# Reshaping a nanobody against an XRE family regulator

The surface this nanobody covers is a short loop and nearby helices on an XRE family transcriptional regulator. It offers hydrophobic side chains, exposed backbone and a positively charged arginine. Every structure here is computed, and every verdict on binding comes from a prediction rather than a measurement.

Target sequence: MSFGKSLRKYRKLSNYSQIDLSKKTNIPQTTISDFENEKYLPNIRQGFLLATALGVTLNDLYEESKQPA

Starting nanobody: QVQLVESGGGSVQAGGSLRLSCAASGSFSSFIAVGWFRQAPGKEREGVAALIIGYNVRYYADSVKGRFTVSLDNAKNTVYLQMNSLKPEDTALYYCAADPSEDVRLDRADTYDYWGQGTQVTVSA

The two are predicted to dock like this:
């Protein structure tokens, strides 16, 4: 699962709109939209903010569990 | 200043494997991210794989998922790219890059400040 799909998945599981997640992370809503639409990856700082706000780890966002054998 | 040196490139037939190494003259502990990038003739440099040091977080481009593995050996101060099931389209000059800043985007070459000279990988049909 790509970063953008994972981000959208966990945001929806938390019942957050993109605006809700924007308020929690201080990342602009349009930037969150760009991450979900896979325009580009967040930087590492933004990745930590997103993971913390969603109650997940960076690995949950960056890498699918099936990558390591 | 920390220098990055790639090795392990070469020629291989399709379906083969290679392991690239990236050795740092200093310690990778001064960096937060290390990535592998590649550039084929006439194409833009693209992200292949990267890791965030200390968090066991790995990123892979879709074109290499399941075939390539990035890893760090702290004792040897070396980052590896294990490349399996190689295809002719993997032919490129492969670069190691690293950055000390949380501002890095793992797949974006222009966010990394430290670069090796590159090692050539050639995959024959």
């Amino acid at each position: 699962m790509s970063f953008g799909k994972s981000l959208r998945k966990y945001r929806k599981l938390s019942n957050y709109s993109q605006i809700d997640l924007s308020k929690k992370t201080n990342i602009p809503q349009t930037t969150i939209s760009d991450f979900e639409n896979e325009k580009y990856l967040p930087n590492i700082r933004q990745g930590f903010l997103l993971a913390t706000a969603l109650g997940v780890t960076l690995n949950d966002l960056y890498e699918e569990s099936k990558q390591p054998a | 200043q920390v220098q990055l040196v790639e090795s392990g490139g070469g020629s291989v037939q399709a379906g083969g494997s290679l392991r690239l190494s990236c050795a740092a003259s200093g310690s990778f502990s001064s960096f937060i991210a290390v990535g592998w990038f590649r550039q084929a003739p006439g194409k833009e440099r693209e992200g292949v794989a990267a890791l965030i040091i200390g968090y066991n977080v790995r990123y892979y481009a879709d074109s290499v998922k399941g075939r390539f593995t990035v890893s760090l050996d702290n004792a040897k101060n070396t980052v590896y790219l294990q490349m399996n099931s190689l295809k002719p389209e993997d032919t490129a000059l492969y670069y190691c890059a690293a950055d000390p800043s949380e501002d890095v985007r793992l797949d974006r070459a222009d966010t990394y400040d430290y670069w090796g000279q590159g090692t050539q990988v050639t995959v024959s049909a």

Numbering runs sequentially along each chain, with no antibody scheme. At the start, the binder's CDR3 lies along target residues 40 to 46, while CDR2 reaches target L41, F48, L58, N59 and Y62. Each design alters the running best, initially this starting nanobody, and all changes are to the binder.

## D103→E

Q: Could D103→E weaken the interaction with the target?

A: Unlikely; predicted binding stays similar. The longer acid keeps this CDR3 position's salt bridge to target R45 and adds a hydrogen bond to target N43, without evident benefit. The change is set aside.

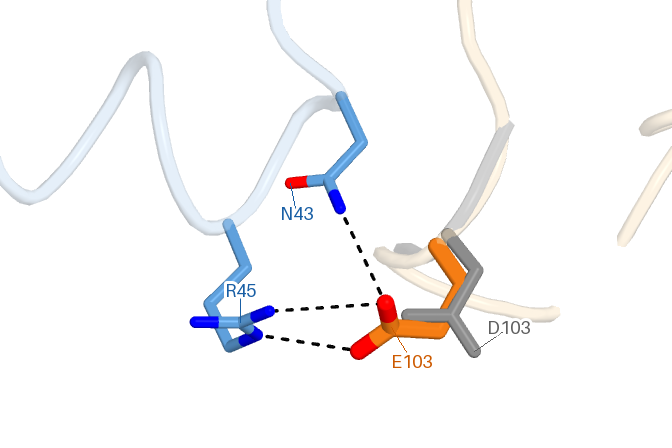
D103→E beside target N43 and R45, with the old side chain gray, the new one orange and target residues blue. Only one of the repeated predictions is pictured each time, with dashes for its possible hydrogen bonds; the discussion ignores those that don't recur across predictions.

## V57→Y

Q: Weaker or stronger: the binder with V57→Y?

A: Weaker, by prediction. The CDR2 valine nestles against target L58, N59 and Y62. Tyrosine yields no reliable pose, perhaps because its ring is too large there. Valine stays.

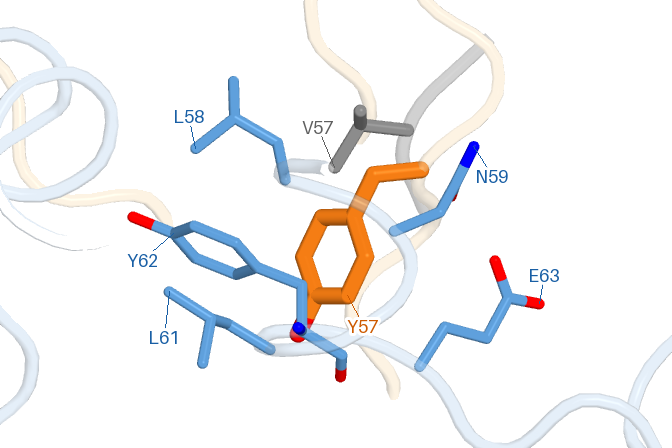
V57→Y overlaid on the earlier pose, near target L58, N59 and Y62.

## R105→L

Q: Does R105→L damage binding to the target?

A: It does; predicted binding suffers badly. The CDR3 arginine lies against target Y40, P42 and N43 and hydrogen-bonds to target Q46 and the L41 backbone. Leucine cannot make those bonds, though without a dependable pose the cause is uncertain. It is dropped.

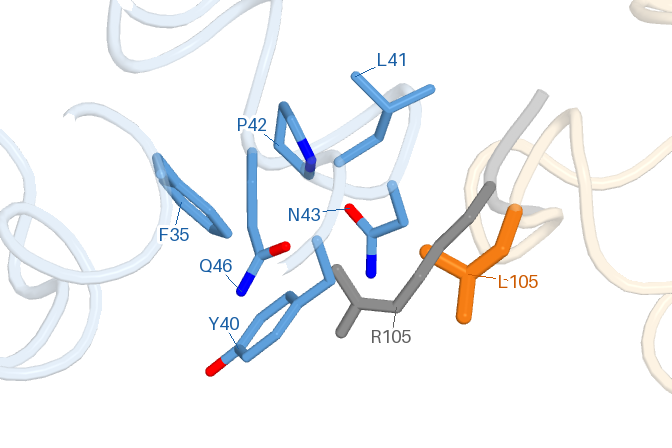
R105→L near target Y40, L41, P42, N43 and Q46.

## R58→N

Q: Could R58→N weaken the interaction?

A: Unlikely; it should stay similar in the model. The CDR2 arginine only grazes target N59, Y62 and E63, and asparagine rests against target K66 instead. The running best is unchanged.

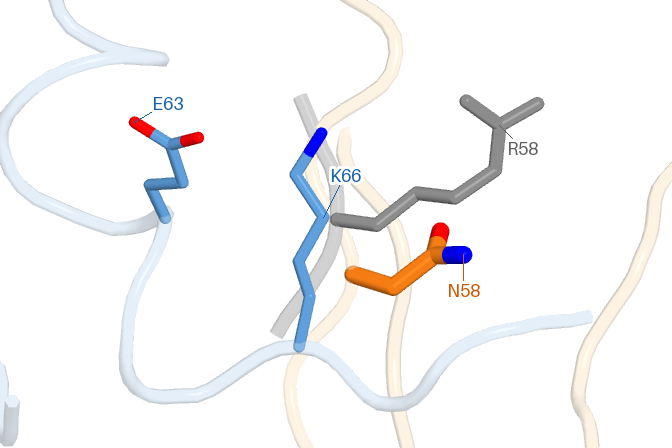
R58→N near target E63 and K66.

## V104→Y

Q: Weaker or stronger with V104→Y?

A: Much weaker, as predicted. The CDR3 valine presses against target I44, and their backbones hydrogen-bond. Tyrosine cannot be placed confidently; its bulk may prevent that close approach. Valine remains.

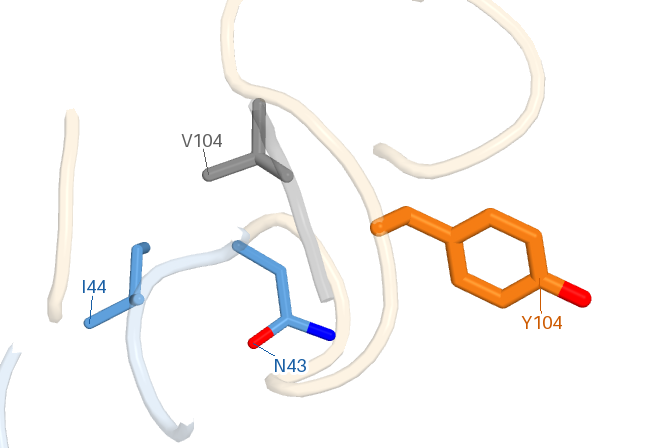
V104→Y beside target N43 and I44.

## R58→Y, V104→I and L106→M

Q: Do R58→Y, V104→I and L106→M together damage binding?

A: They do; computed binding suffers. Binder R58 is peripheral, but V104 and L106 both contact target I44, and L106 also meets target Y62. Reshaping this cluster may spoil its fit, though no trustworthy pose emerges and no single change can be blamed. None is kept.

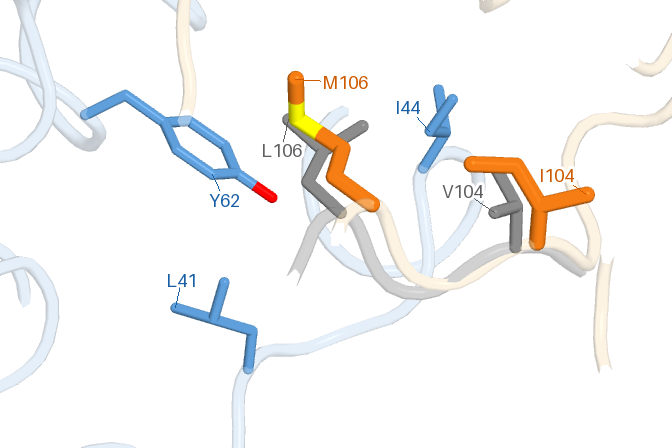
V104→I and L106→M near target L41, I44 and Y62.

## R105→I

Q: Could R105→I weaken the interaction?

A: Unlikely; it is predicted to strengthen it. Isoleucine gives up arginine's hydrogen bonds and settles against target L41 and N43, so those bonds appear dispensable. The contacts don't explain why leucine fares so differently, although isoleucine's branching near the backbone may suit the loop. This becomes the running best.

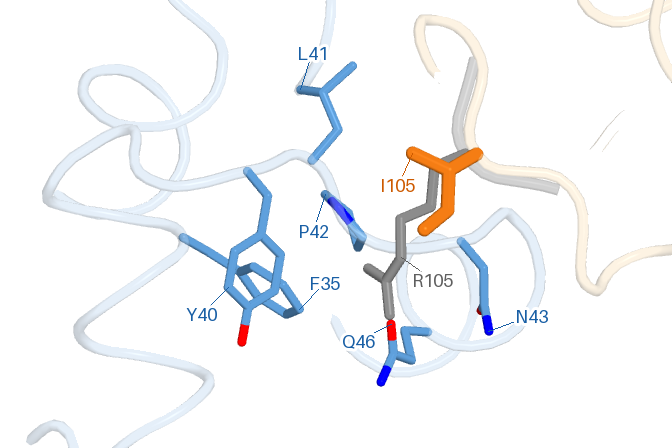
R105→I near target L41, P42, N43 and Q46.

## R58→W, S101→Q and D103→N

Q: Weaker or stronger with R58→W, S101→Q and D103→N?

A: Neither, by prediction. Tryptophan only skims target N59 and Y62, glutamine loses serine's faint touch on target I44, and asparagine gives up the salt bridge to target R45. That bridge seems nonessential, at least in this combination. The set is left behind.

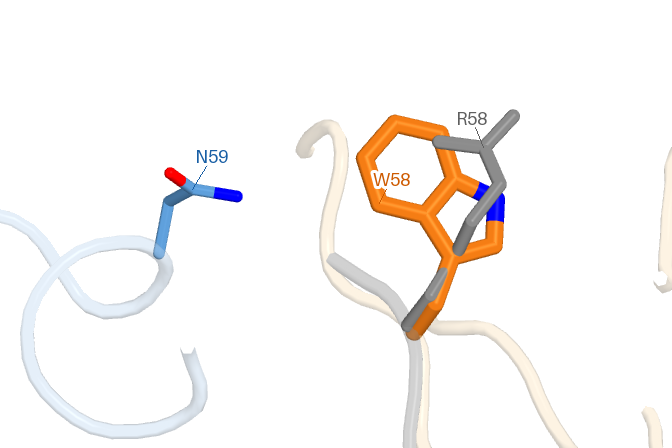
R58→W beside target N59.

## A33→I

Q: Does A33→I damage binding?

A: It does; modelled binding suffers. In CDR1, isoleucine reaches target I44, which alanine hardly meets, but binder V104 loses its packing there. The new contact seems to displace a more useful one, so alanine stays.

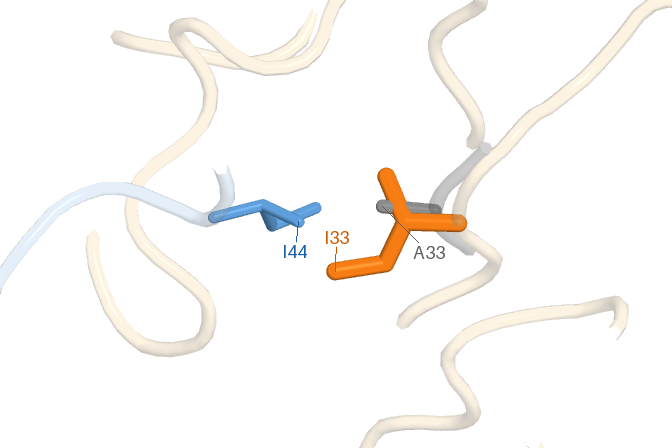
A33→I beside target I44.

## E102→D

Q: Could E102→D weaken the interaction?

A: Unlikely; the prediction stays similar. Both acids lie against target I44 and R45 and form backbone-to-backbone hydrogen bonds with them. Aspartate adds a salt bridge to R45 and the pose shifts, for no net gain. It is not adopted.

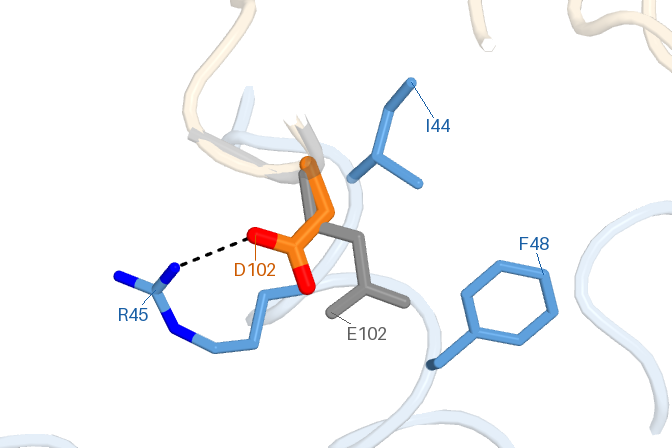
E102→D near target I44, R45 and F48.

## Y55→W, D103→N and R108→H

Q: Weaker or stronger with Y55→W, D103→N and R108→H?

A: Far weaker in the prediction, with no reliable pose. Beforehand, binder Y55 leans on target F48, D103 pairs with target R45, and R108 has no stable contact. D103→N was tolerated in another combination, which casts suspicion on the other changes without isolating either. All are discarded.

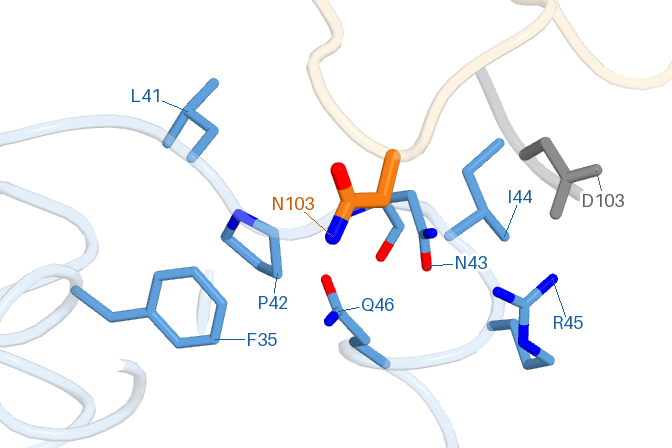
D103→N overlaid on the earlier pose, near target N43, I44 and R45.

## D103→A, I105→A and D107→R

Q: Do D103→A, I105→A and D107→R damage binding?

A: They do; predicted binding drops sharply, and the pose is uncertain. The alanines remove the acid facing target R45 and the bulk against target L41 and N43, while arginine reverses a charge beside L41. Any of these could contribute, and none is carried forward.

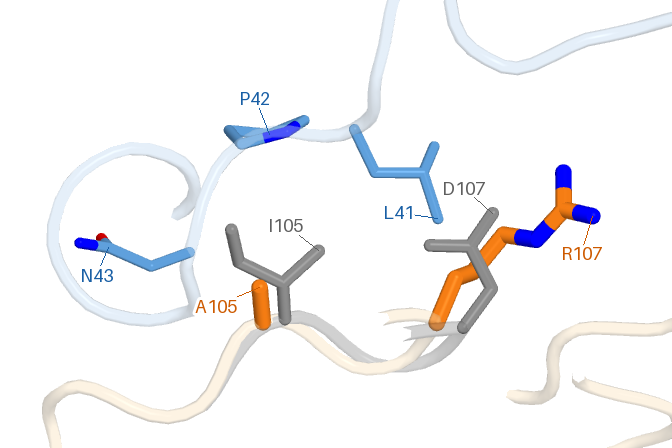
I105→A and D107→R overlaid on the earlier pose, near target L41, P42 and N43.

## D103→W, V104→P and R108→Y

Q: Could D103→W, V104→P and R108→Y weaken the interaction?

A: Yes, the model expects a large loss and finds no convincing pose. Proline lacks a backbone NH, so it may disrupt valine's pairing with target I44. But tryptophan also removes the salt bridge to target R45, and tyrosine replaces an arginine with no steady contact, so blame stays unassigned. The running best holds.

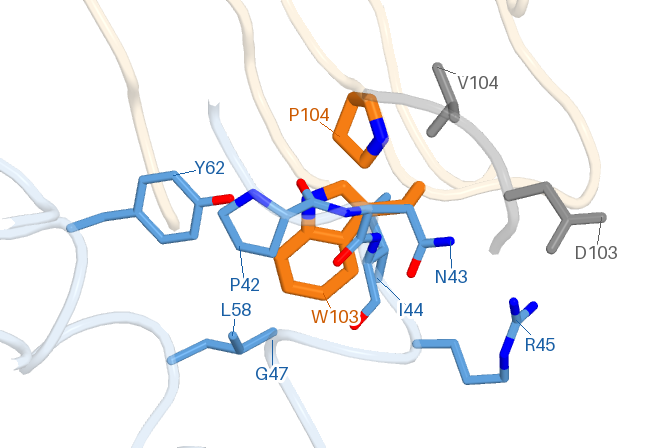
D103→W and V104→P overlaid on the earlier pose, near target N43, I44 and R45.

## Y59→D

Q: Weaker or stronger with Y59→D?

A: Much weaker, by prediction. The CDR2 tyrosine covers target L41, and a small charged group is probably a poor partner for that greasy side chain. No dependable pose results, and tyrosine stays.

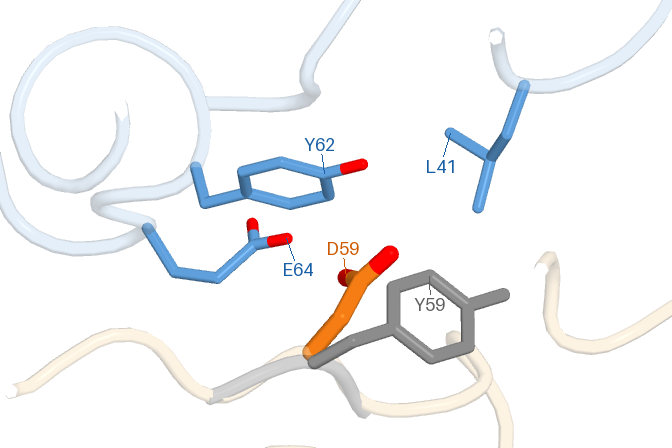
Y59→D overlaid on the earlier pose, near target L41, Y62 and E64.

## E102→L

Q: Does E102→L damage binding?

A: It doesn't; predicted binding improves. Leucine preserves the backbone hydrogen bonds and packing with target I44 and R45, and also reaches target F48. Despite the nearby arginine, this spot seems to reward hydrophobic contact over charge. This is the new running best.

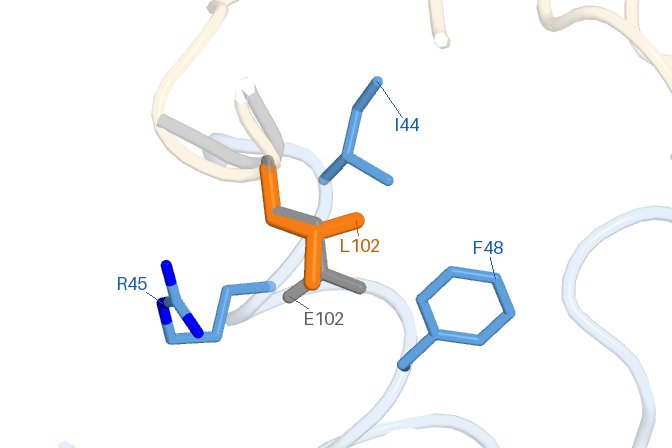
E102→L near target I44, R45 and F48.

## N56→Y, R58→E and D103→E

Q: Could N56→Y, R58→E and D103→E weaken the interaction?

A: Unlikely; together they are predicted to strengthen it. Positions 56 and 58 previously just brushed the target. Now binder Y56 makes a backbone hydrogen bond to target N59, while E58 makes one to target S65 and lies against target K66. Binder E103 keeps the salt bridge to target R45 and bonds to target N43, and framework K65 meets target S65.

D103→E alone was neutral earlier, hinting that CDR2 contributes, but the credit belongs to the set. All three enter the running best.

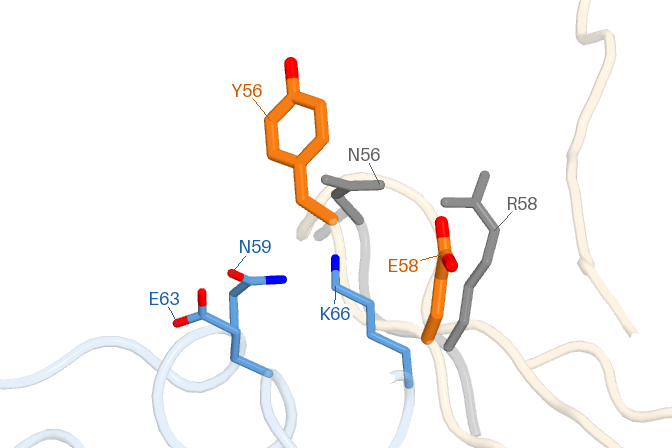
R58→E and N56→Y near target N59, E63 and K66.

## L102→E

Q: Weaker or stronger with L102→E?

A: Weaker, as computed. Glutamate keeps the backbone bonds to target I44 and R45 but loses target F48. Farther away, binder E58 stops packing against target K66, and binder K65 against target S65. The reversal supports leucine's value, and leucine stays.

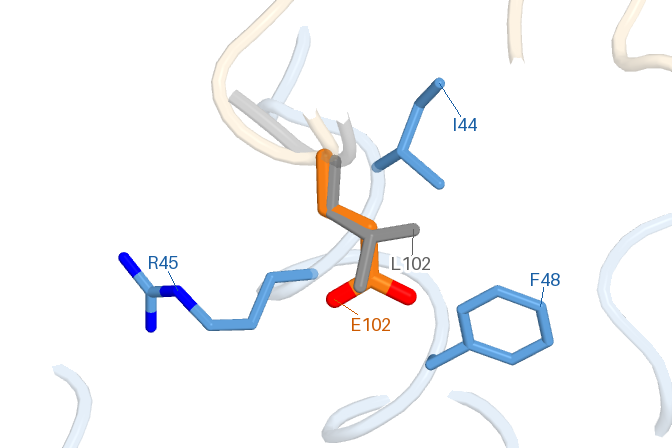
L102→E near target I44, R45 and F48.

## Y55→V

Q: Does Y55→V damage binding?

A: It doesn't; predicted binding is stable. Valine loses tyrosine's contact with target F48, which may matter little with binder L102 also covering that ring. With no gain, tyrosine is retained.

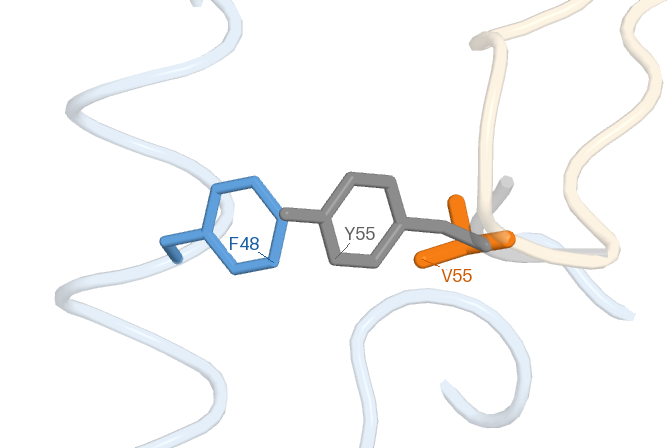
Y55→V beside target F48.

## Y112→F

Q: Could Y112→F weaken the interaction?

A: Unlikely; the prediction stays similar. Neither ring at this CDR3 position steadily touches the target, so the hydroxyl probably contributes little. The running best stands.

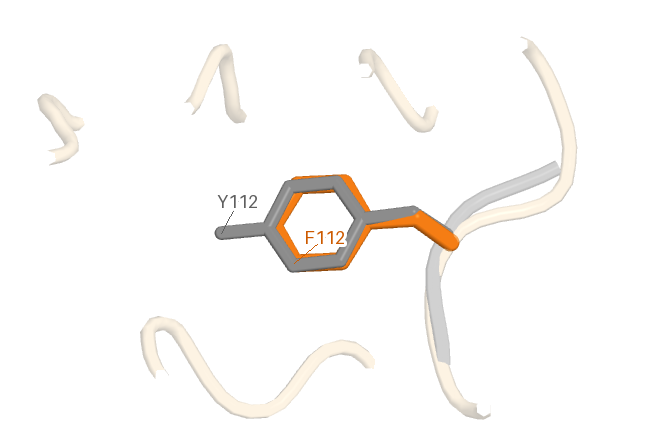
Y112→F, with no target residue close enough to draw.

## The resulting nanobody

The best design carries N56→Y, R58→E, E102→L, D103→E and R105→I. It is predicted to bind far better than the start, with moderate confidence in the modelled interface.

Final sequence: QVQLVESGGGSVQAGGSLRLSCAASGSFSSFIAVGWFRQAPGKEREGVAALIIGYYVEYYADSVKGRFTVSLDNAKNTVYLQMNSLKPEDTALYYCAADPSLEVILDRADTYDYWGQGTQVTVSA

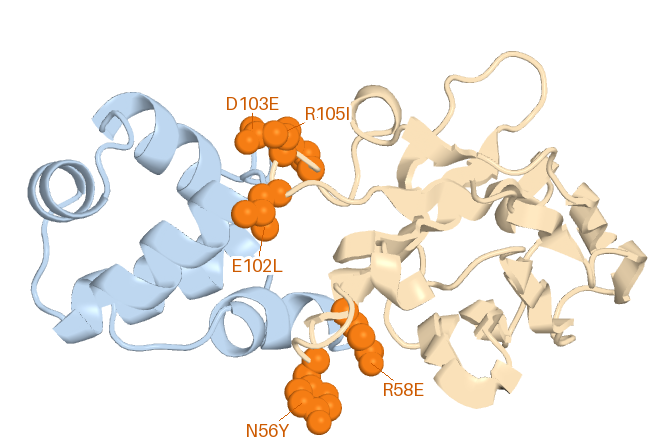
The final complex, target pale blue and binder pale orange, with changed side chains as orange spheres.

## What this target wants

The predictions favor a CDR3 whose backbone at 102 and 104 pairs with target I44 and R45, supported by well-fitting hydrophobic side chains. That means leucine at 102 reaching target F48, compact valine at 104 against target I44, and isoleucine at 105 against target L41 and N43. Binder I32 and I52 also flank target I44, and L106 meets target Y62. Either acid at 103 can pair with target R45, though extra polar contacts alone bring no predicted gain.

In CDR2, the predictions favor a small hydrophobe at 57 against target L58, N59 and Y62, and tyrosine at 59 over target L41. Binder Y56 and E58, adopted together with E103, extend the contact toward target S65 and K66. Positions 55, 58 and 112 tolerate some variation.

They disfavor added bulk at 33, tyrosine at 57 or 104, aspartate at 59, and leucine at 105. Against this surface, a side chain's shape appears to matter as much as its hydrophobicity.